# Fitting a minibinder to a DUF2846 domain-containing protein

Target, from *Aliarcobacter cryaerophilus*: MKNLIKTLGASLLLLAIFTGCSSKDMQVAQNNDALKKPENGNAKILFYRSSTLGSAIQSSIFVIKDNNPQIVGIVGAKKKMVYELNPGKYIFMVVAEASDFMYAEVDANKMYYVNIVPRMGLWKARFSLEPKDANLVSQEALNSYILVEPNKNTIDWYNENYSSVLEKYNEYFEKWMSKDISSRPKLYPDFGK

Starting binder, 92 residues: DFFYKIFLKKFRKKYKKFLKKLANHPEKKDEHLDKIMAFVKKHADKLSEDDLDDVMEDFFATLHKIVQKGKMTPKQAIKLLKRFRKFLLSLV

In silico complex, binder last:
């Protein structure tokens, strides 16, 4: 029974990776206006995925508001997206089969950069959020990634999967908070420009 | 559980030394992978499925760093990841 369940679990993981990786869950941005440095008192975070390792697996990004994950976007390999937000303190979650988190504090009128990096286990696909100093990112590399934005399918996916996303938040958040501070990534205000 | 904790601590310390050798000598990647698999197999009866998941995660993280440094192509890393994953699944 245990071996059968684990065999089915591994097969379902591979199947879910293929069936859950739909490009229609996000759309190619109509223009590059989102990439413009914010000047309206808000901040922006550019989430991007530079690695091709785990490329068959989508990573979904959420912002946590009052213990509720709210969809930010779904980012595939070699893609990028912009999330606009008010200045302040935030926790972001990245989800595949497992979850990871990043603390962020963002200032007005700054652009921030976060790489989504793969961390694959034997049974669970996992990604982490890697905050980057804006002065150290390669704009040439970033220009090569496809800019995507949410569409109706993104919202439909989120609504259909909210219970699973919440379960992952509840399962993984306490584990993350129990880690050493040095093991919890932080996007600092001065990382932006 | 006490003896298990002592074993796991020693196992992880030695496993990380194998991973470091792979990271320092990626040109010998196939040789180092063979040694890593032999070491894991030697201790497989004492490793839980969660331990094997951690073993795979650390191996993946090591190859990811090697690829980021330009010392191994993504295609080469994927080949090693597939070999190692298949090996670990055979221990379950």
């Amino acid at each position: 029974m245990k071996n059968l369940i684990k065999t089915l679990g591994a097969s379902l993981l591979l199947l879910a990776i293929f069936t859950g990786c739909s490009s229609k869950d996000m759309q190619v941005a109509q223009n590059n206006d989102a990439l413009k440095k914010p000047e309206n008192g808000n901040a922006k975070i550019l989430f991007y995925r530079s690695s091709t390792l785990g490329s068959a697996i989508q990573s979904s990004i959420f912002v946590i508001k009052d213990n509720n994950p709210q969809i930010v976007g779904i980012v595939g390999a070699k893609k990028k997206m912009v999330y606009e937000l008010n200045p302040g303190k935030y926790i972001f979650m990245v989800v595949a089969e497992a979850s990871d988190f990043m603390y962020a504090e963002v200032d007005a009128n700054k652009m921030y950069y976060v790489n989504i990096v793969p961390r694959m286990g034997l049974w669970k696909a996992r990604f982490s959020l890697e905050p980057k100093d804006a002065n150290l990112v390669s704009q040439e590399a970033l220009n090569s990634y496809i800019l995507v934005e949410p569409n109706k399918n993104t919202i439909d996916w989120y609504n259909e999967n909210y219970s699973s996303v919440l379960e992952k938040y509840n399962e993984y958040f306490e584990k993350w908070m129990s880690k050493d501070i040095s093991s919890r990534p932080k996007l600092y205000p001065d990382f932006g420009k | 559980d006490f003896f298990y904790k002592i074993f796991l601590k020693k196992f992880r310390k030695k496993y990380k030394k194998f991973l470091k050798k792979l990271a320092n000598h990626p040109e010998k990647k196939d040789e180092h992978l063979d040694k890593i698999m032999a070491f894991v197999k030697k201790h497989a009866d004492k490793l839980s499925e969660d331990d094997l998941d951690d073993v795979m995660e650390d191996f993946f993280a090591t190859l990811h760093k090697i690829v980021q440094k330009g010392k191994m192509t993504p295609k080469q890393a994927i080949k090693l990841l597939k070999r190692f994953r298949k090996f670990l699944l055979s221990l379950v």

The binder's helices 3 and 4 meet two parts of the target: the Ser50–Leu53 loop, and the stretch from Val117 to Arg126, where strands flank a loop bearing Leu122 and Trp123. All structures and binding outcomes here are computed predictions, with no experimental measurement behind them.

## Helix 3 along the target's strands

Q: Binder Glu57 rests against target Gly121 and forms a salt bridge with Arg126. Does predicted binding rise after Glu57→Asp?

A: Yes, it rises sharply, and this variant becomes the running best. Asp57 pairs with target Arg119 as well as Arg126, and binder Glu49 gains a hydrogen bond to target Trp123. Aspartate is one methylene shorter, which probably positions the charge better between the arginines.

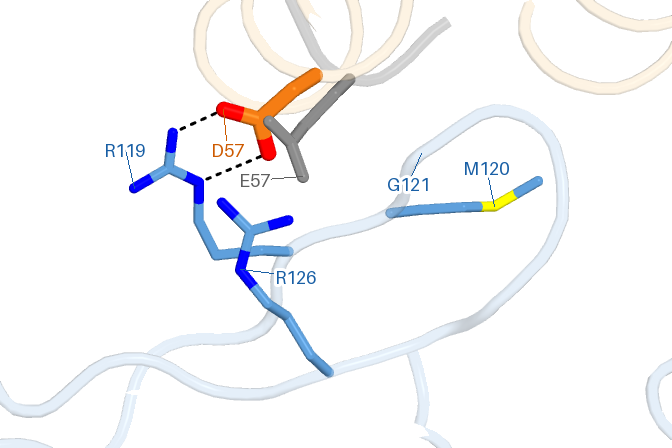
Glu57→Asp, with the old side chain gray, the new one orange, and target Arg119, Met120, Gly121 and Arg126 blue. Dashes in these pictures mark polar contacts in a single prediction; the discussion ignores those that don't recur across predictions.

Q: Binder Asp53 hydrogen-bonds to the target's Leu122 backbone, Asp57 pairs with the arginines, and Val92 grazes target Lys6 and Leu122. Is predicted binding diminished by Asp53→His + Asp57→Glu + Val92→Ala?

A: Yes, greatly, so the running best stands. His53 lies against target Gly121, and Glu57 pairs only with Arg126. Binder Glu49 loses its hydrogen bond, and binder Arg85 its packing against Leu122. Undoing the previous mutation likely contributes, though the effects cannot be separated.

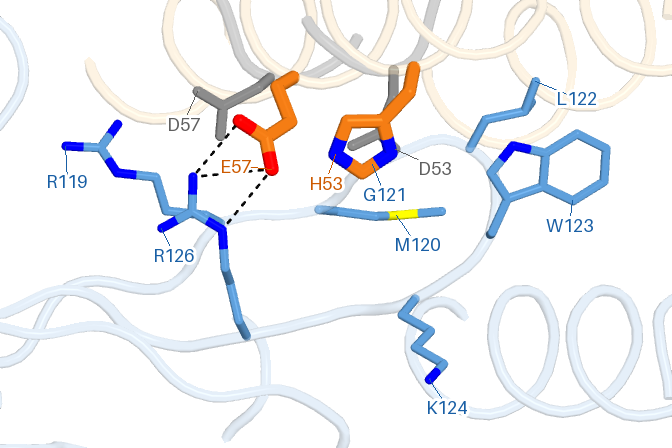
Asp53→His + Asp57→Glu beside target Arg119, Gly121, Leu122 and Arg126.

Q: Near Asp57's salt bridges, binder Phe60 nestles among target Leu53, Pro118, Arg119 and Met120, while binder Ala61 brushes Arg119. Is Asp57→His + Phe60→Ile + Ala61→Glu predicted to bind better than the running best?

A: No, it is a poorer binder in the model and is dropped. The pose shifts: His57 trades the salt bridges for packing against Arg119 and a hydrogen bond to the Met120 backbone. Ile60 meets target Ile17 and Met120, and Glu61 skims Leu53. Binder Asp53 and Asp54 now pair with Arg119, apparently without making up the loss.

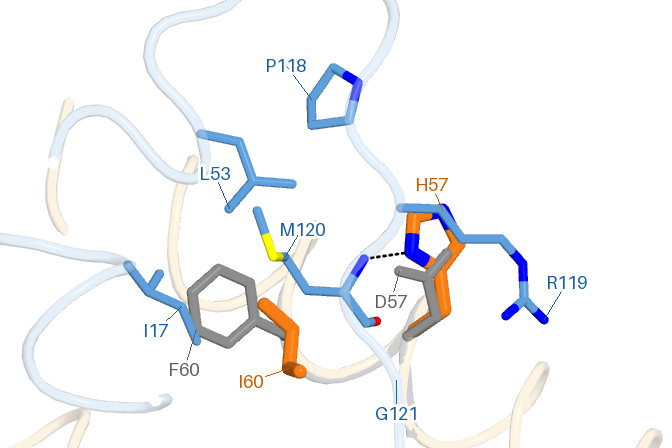
Asp57→His + Phe60→Ile near target Ile17, Leu53, Arg119 and Met120, with the old binder laid onto the new pose.

## Around target Trp123 and Leu14

Q: Binder Leu89, on helix 4, lies against target Leu122 and Trp123. How does Leu89→Phe stack up against the running best on predicted binding?

A: Far behind it, so leucine stays. Phe89 touches the same residues, but the binder shifts, losing the Glu49 hydrogen bond and Arg85's packing against Leu122. A rigid ring may be too bulky here.

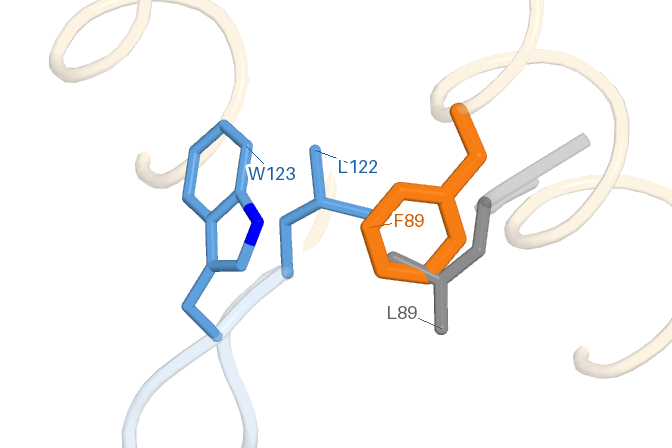
Leu89→Phe beside target Leu122 and Trp123.

Q: Binder Glu49 both leans on and hydrogen-bonds to target Trp123. Does predicted binding rise after Glu49→Phe?

A: No, it falls steeply, and the mutation is discarded. The binder cannot be placed reliably, so there are no trustworthy contacts to explain the fall.

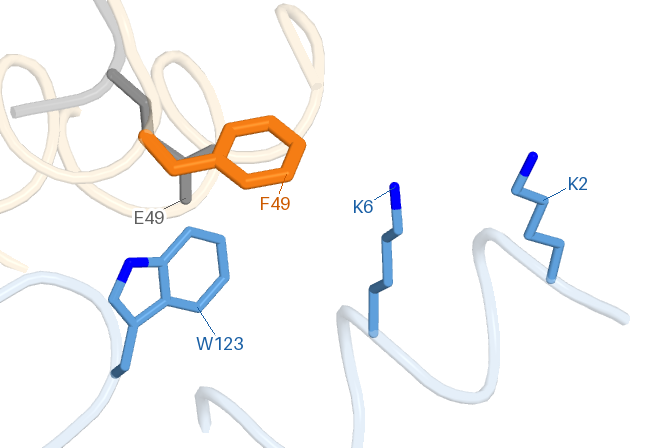
Glu49→Phe with target Lys2, Lys6 and Trp123.

Q: Binder Lys82 sits against target Leu14. Is modelled binding diminished in the Lys82→Ala variant?

A: No, it is essentially undiminished, and the running best keeps lysine. Ala82 hardly reaches Leu14, and binder Phe60 and Arg85 lose their packing against target Leu53 and Leu122, respectively. These contacts appear dispensable.

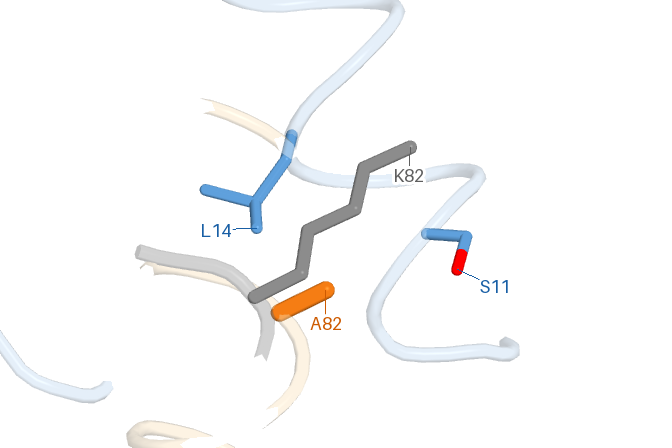
Lys82→Ala near target Ser11 and Leu14.

## The patch between target Leu53 and Met120

Q: Binder Leu52 grazes target Leu122, Phe60 covers Leu53 and Pro118–Met120, and Leu89 meets Leu122 and Trp123. Is Leu52→Ile + Phe60→Ile + Leu89→Ala expected to bind better than the running best?

A: No, it is predicted to be much poorer and is set aside. Ile52 and Ala89 only brush Leu122, while Ile60 leaves Pro118 and Arg119 and picks up target Ile17. In the shifted pose, binder Asp57 loses Arg126, and binder His64 switches its hydrogen bond from target Ser51 to Thr52. Reduced bulk at either 60 or 89 could be responsible.

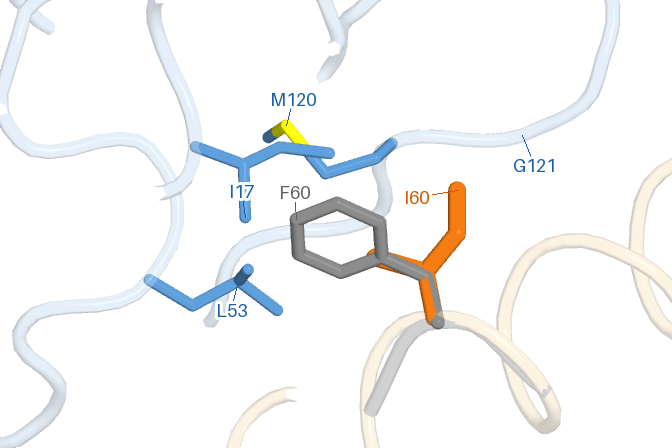
Phe60→Ile near target Ile17, Leu53, Met120 and Gly121, with the old binder superimposed on the new pose.

Q: Binder Phe60 spans target Leu53 and Pro118–Met120. How does Phe60→Val alone compare with the running best on computed binding?

A: It is far behind, so phenylalanine stays. Val60 touches target Ile17, Leu53 and Met120 but misses Pro118 and Arg119. The pose moves, and binder Glu49 and His64 lose their hydrogen bonds. This single mutation suggests that the broad ring seats the binder as a small branched side chain cannot, which also fits both isoleucine variants.

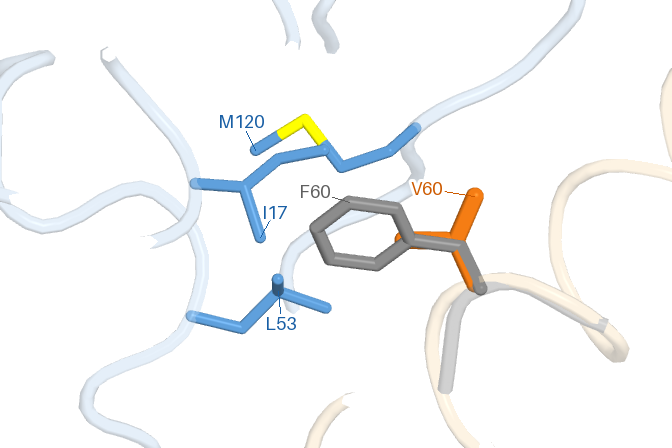
Phe60→Val near target Ile17, Leu53 and Met120, with the old binder overlaid on the new pose.

## The target's Ser50–Leu53 loop

Q: Binder His64 hydrogen-bonds to target Ser51 and contacts Leu53 and Pro118, whereas binder Leu81 has no consistent partner. Does predicted binding rise after His64→Asp + Leu81→Ile?

A: Yes, it rises, and both mutations enter the running best. Asp64 keeps the Ser51 bond and Leu53 contact, Ile81 reaches target Met120, and binder Gln68 settles against the loop, hydrogen-bonding to Ser50. A smaller residue at 64 may let the loop approach, but the new packing at 81 could matter too.

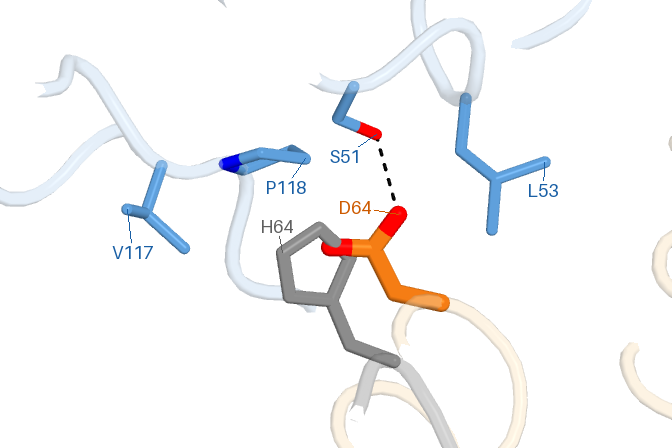
His64→Asp beside target Ser51, Leu53, Val117 and Pro118.

Q: Binder Asp64 bonds to target Ser51, and binder Pro74 lightly touches Thr52 and Leu53. Is predicted binding diminished by Asp64→Asn + Pro74→Asp?

A: No, it is about the same, and neither mutation is adopted here. Asn64 preserves the Ser51 bond, and Asp74 adds a hydrogen bond to Thr52. Position 64 may need polarity more than charge, although opposing effects could be cancelling.

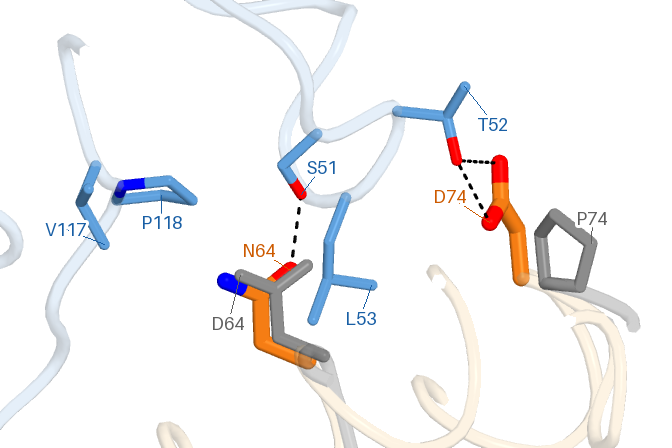
Asp64→Asn + Pro74→Asp along target Ser51, Thr52 and Leu53.

## The rim at target Leu122, Trp123 and Thr52

Q: Binder Ala61 makes no lasting contact, Leu89 rests on target Leu122 and Trp123, and Val92 skims Lys6 and Leu122. Is Ala61→Ser + Leu89→Lys + Val92→Ala a better predicted binder than the running best?

A: No, they are on par, so nothing carries forward. Ser61 grazes target Arg119, Ala92 grazes Leu122, and Lys89 retains leucine's partners, probably through the hydrocarbon part of its side chain.

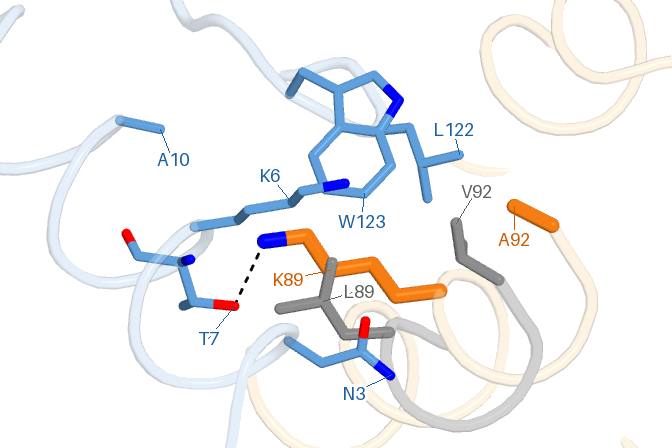
Leu89→Lys + Val92→Ala near target Lys6, Leu122 and Trp123.

Q: Binder Glu49 still hydrogen-bonds to target Trp123. How does Glu49→Leu stack up on predicted binding?

A: Roughly level with the running best, which keeps glutamate. Leu49 makes no persistent target contact, so the hydrogen bond seems optional. Phenylalanine's earlier penalty may therefore reflect its ring, or the different design in which it was tried.

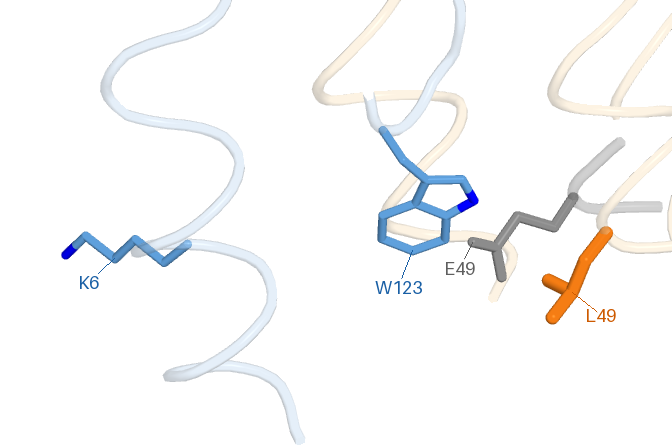
Glu49→Leu with target Lys6 and Trp123.

Q: Binder Leu89 contacts target Leu122 and Trp123. Does computed binding rise after Leu89→Lys alone?

A: No, it stays flat, and the running best is unchanged. Lys89 lies against the same pair. A flexible chain apparently fits where phenylalanine's ring disturbs the pose.

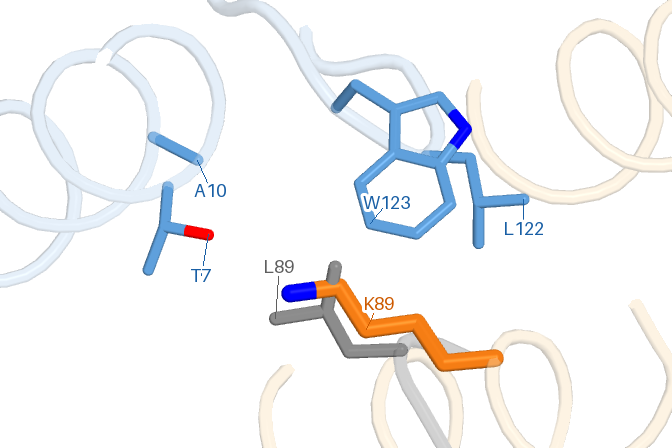
Leu89→Lys with target Thr7, Ala10, Leu122 and Trp123.

Q: Binder Ala61 lacks a steady partner, Pro74 brushes target Thr52 and Leu53, and Leu89 meets Leu122 and Trp123. Is predicted binding diminished by Ala61→Ser + Pro74→Asp + Leu89→Lys?

A: No, it is enhanced, and this becomes the running best. Asp74 hydrogen-bonds to Thr52 and rests on Leu53, Ser61 grazes Arg119, and Lys89 keeps leucine's contacts. Binder Arg85 gains hydrogen bonds to the target backbone at Gly121 and Trp123. Each mutation has already appeared in a variant that made little difference, so the benefit may depend on the combination.

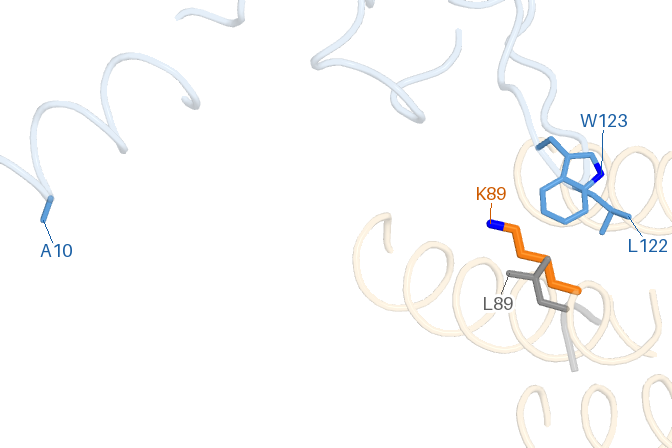
Leu89→Lys beside target Ala10, Leu122 and Trp123.

Q: Binder Asp74 bonds to target Thr52 and contacts Leu53. Is the Asp74→Asn version predicted to bind better than the running best?

A: No, they are on par, and aspartate stays. Asn74 preserves both interactions and also packs against Thr52, suggesting that the charge is unnecessary.

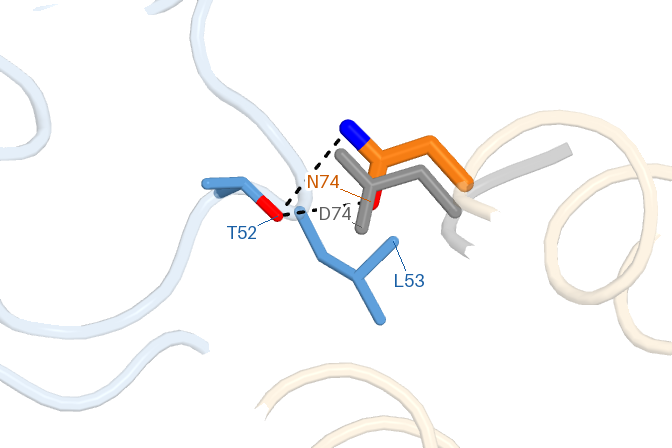
Asp74→Asn beside target Thr52 and Leu53.

## The whole interface

The best design carries Glu57→Asp + Ala61→Ser + His64→Asp + Pro74→Asp + Leu81→Ile + Leu89→Lys. It is predicted to bind far better than the start, with a confidently modelled interface.

Final binder: DFFYKIFLKKFRKKYKKFLKKLANHPEKKDEHLDKIMAFVKKHADKLSEDDLDDVMDDFFSTLDKIVQKGKMTDKQAIKLIKRFRKFLKSLV

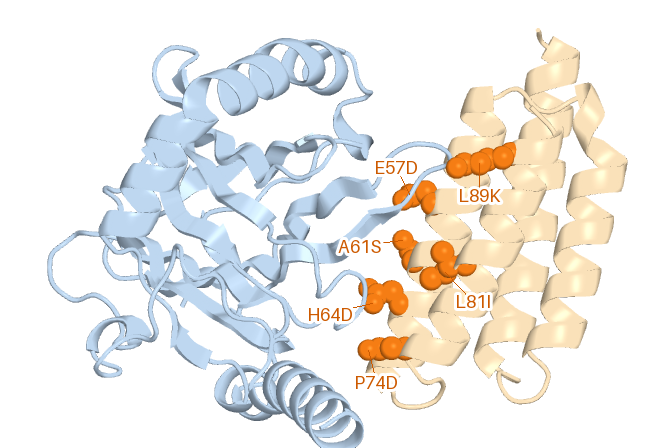
The final complex, with the target pale blue, the binder pale orange, and side chains that differ from the start as orange spheres.

The predictions favor a binder anchored on helix 3, with a short acidic side chain at 57 beside target Arg119 and an aromatic ring at 60 across Leu53 and Pro118–Met120. Along the target's Ser50–Leu53 loop they favor hydrogen-bonding partners: Gln68 for Ser50, and aspartate or apparently asparagine at 64 and 74 for Ser51 and Thr52.

Around the target's Met120–Trp123 stretch, the best design uses binder Asp53 and Arg85 to bond to the backbone, with Met56 and Leu88 supplying nonpolar packing, though none of these is tested alone. Binder position 89 accepts leucine or lysine. The changes to avoid, according to the predictions, are lengthening Asp57 to glutamate, replacing Phe60 with a smaller branched residue, and placing phenylalanine at 49 or 89.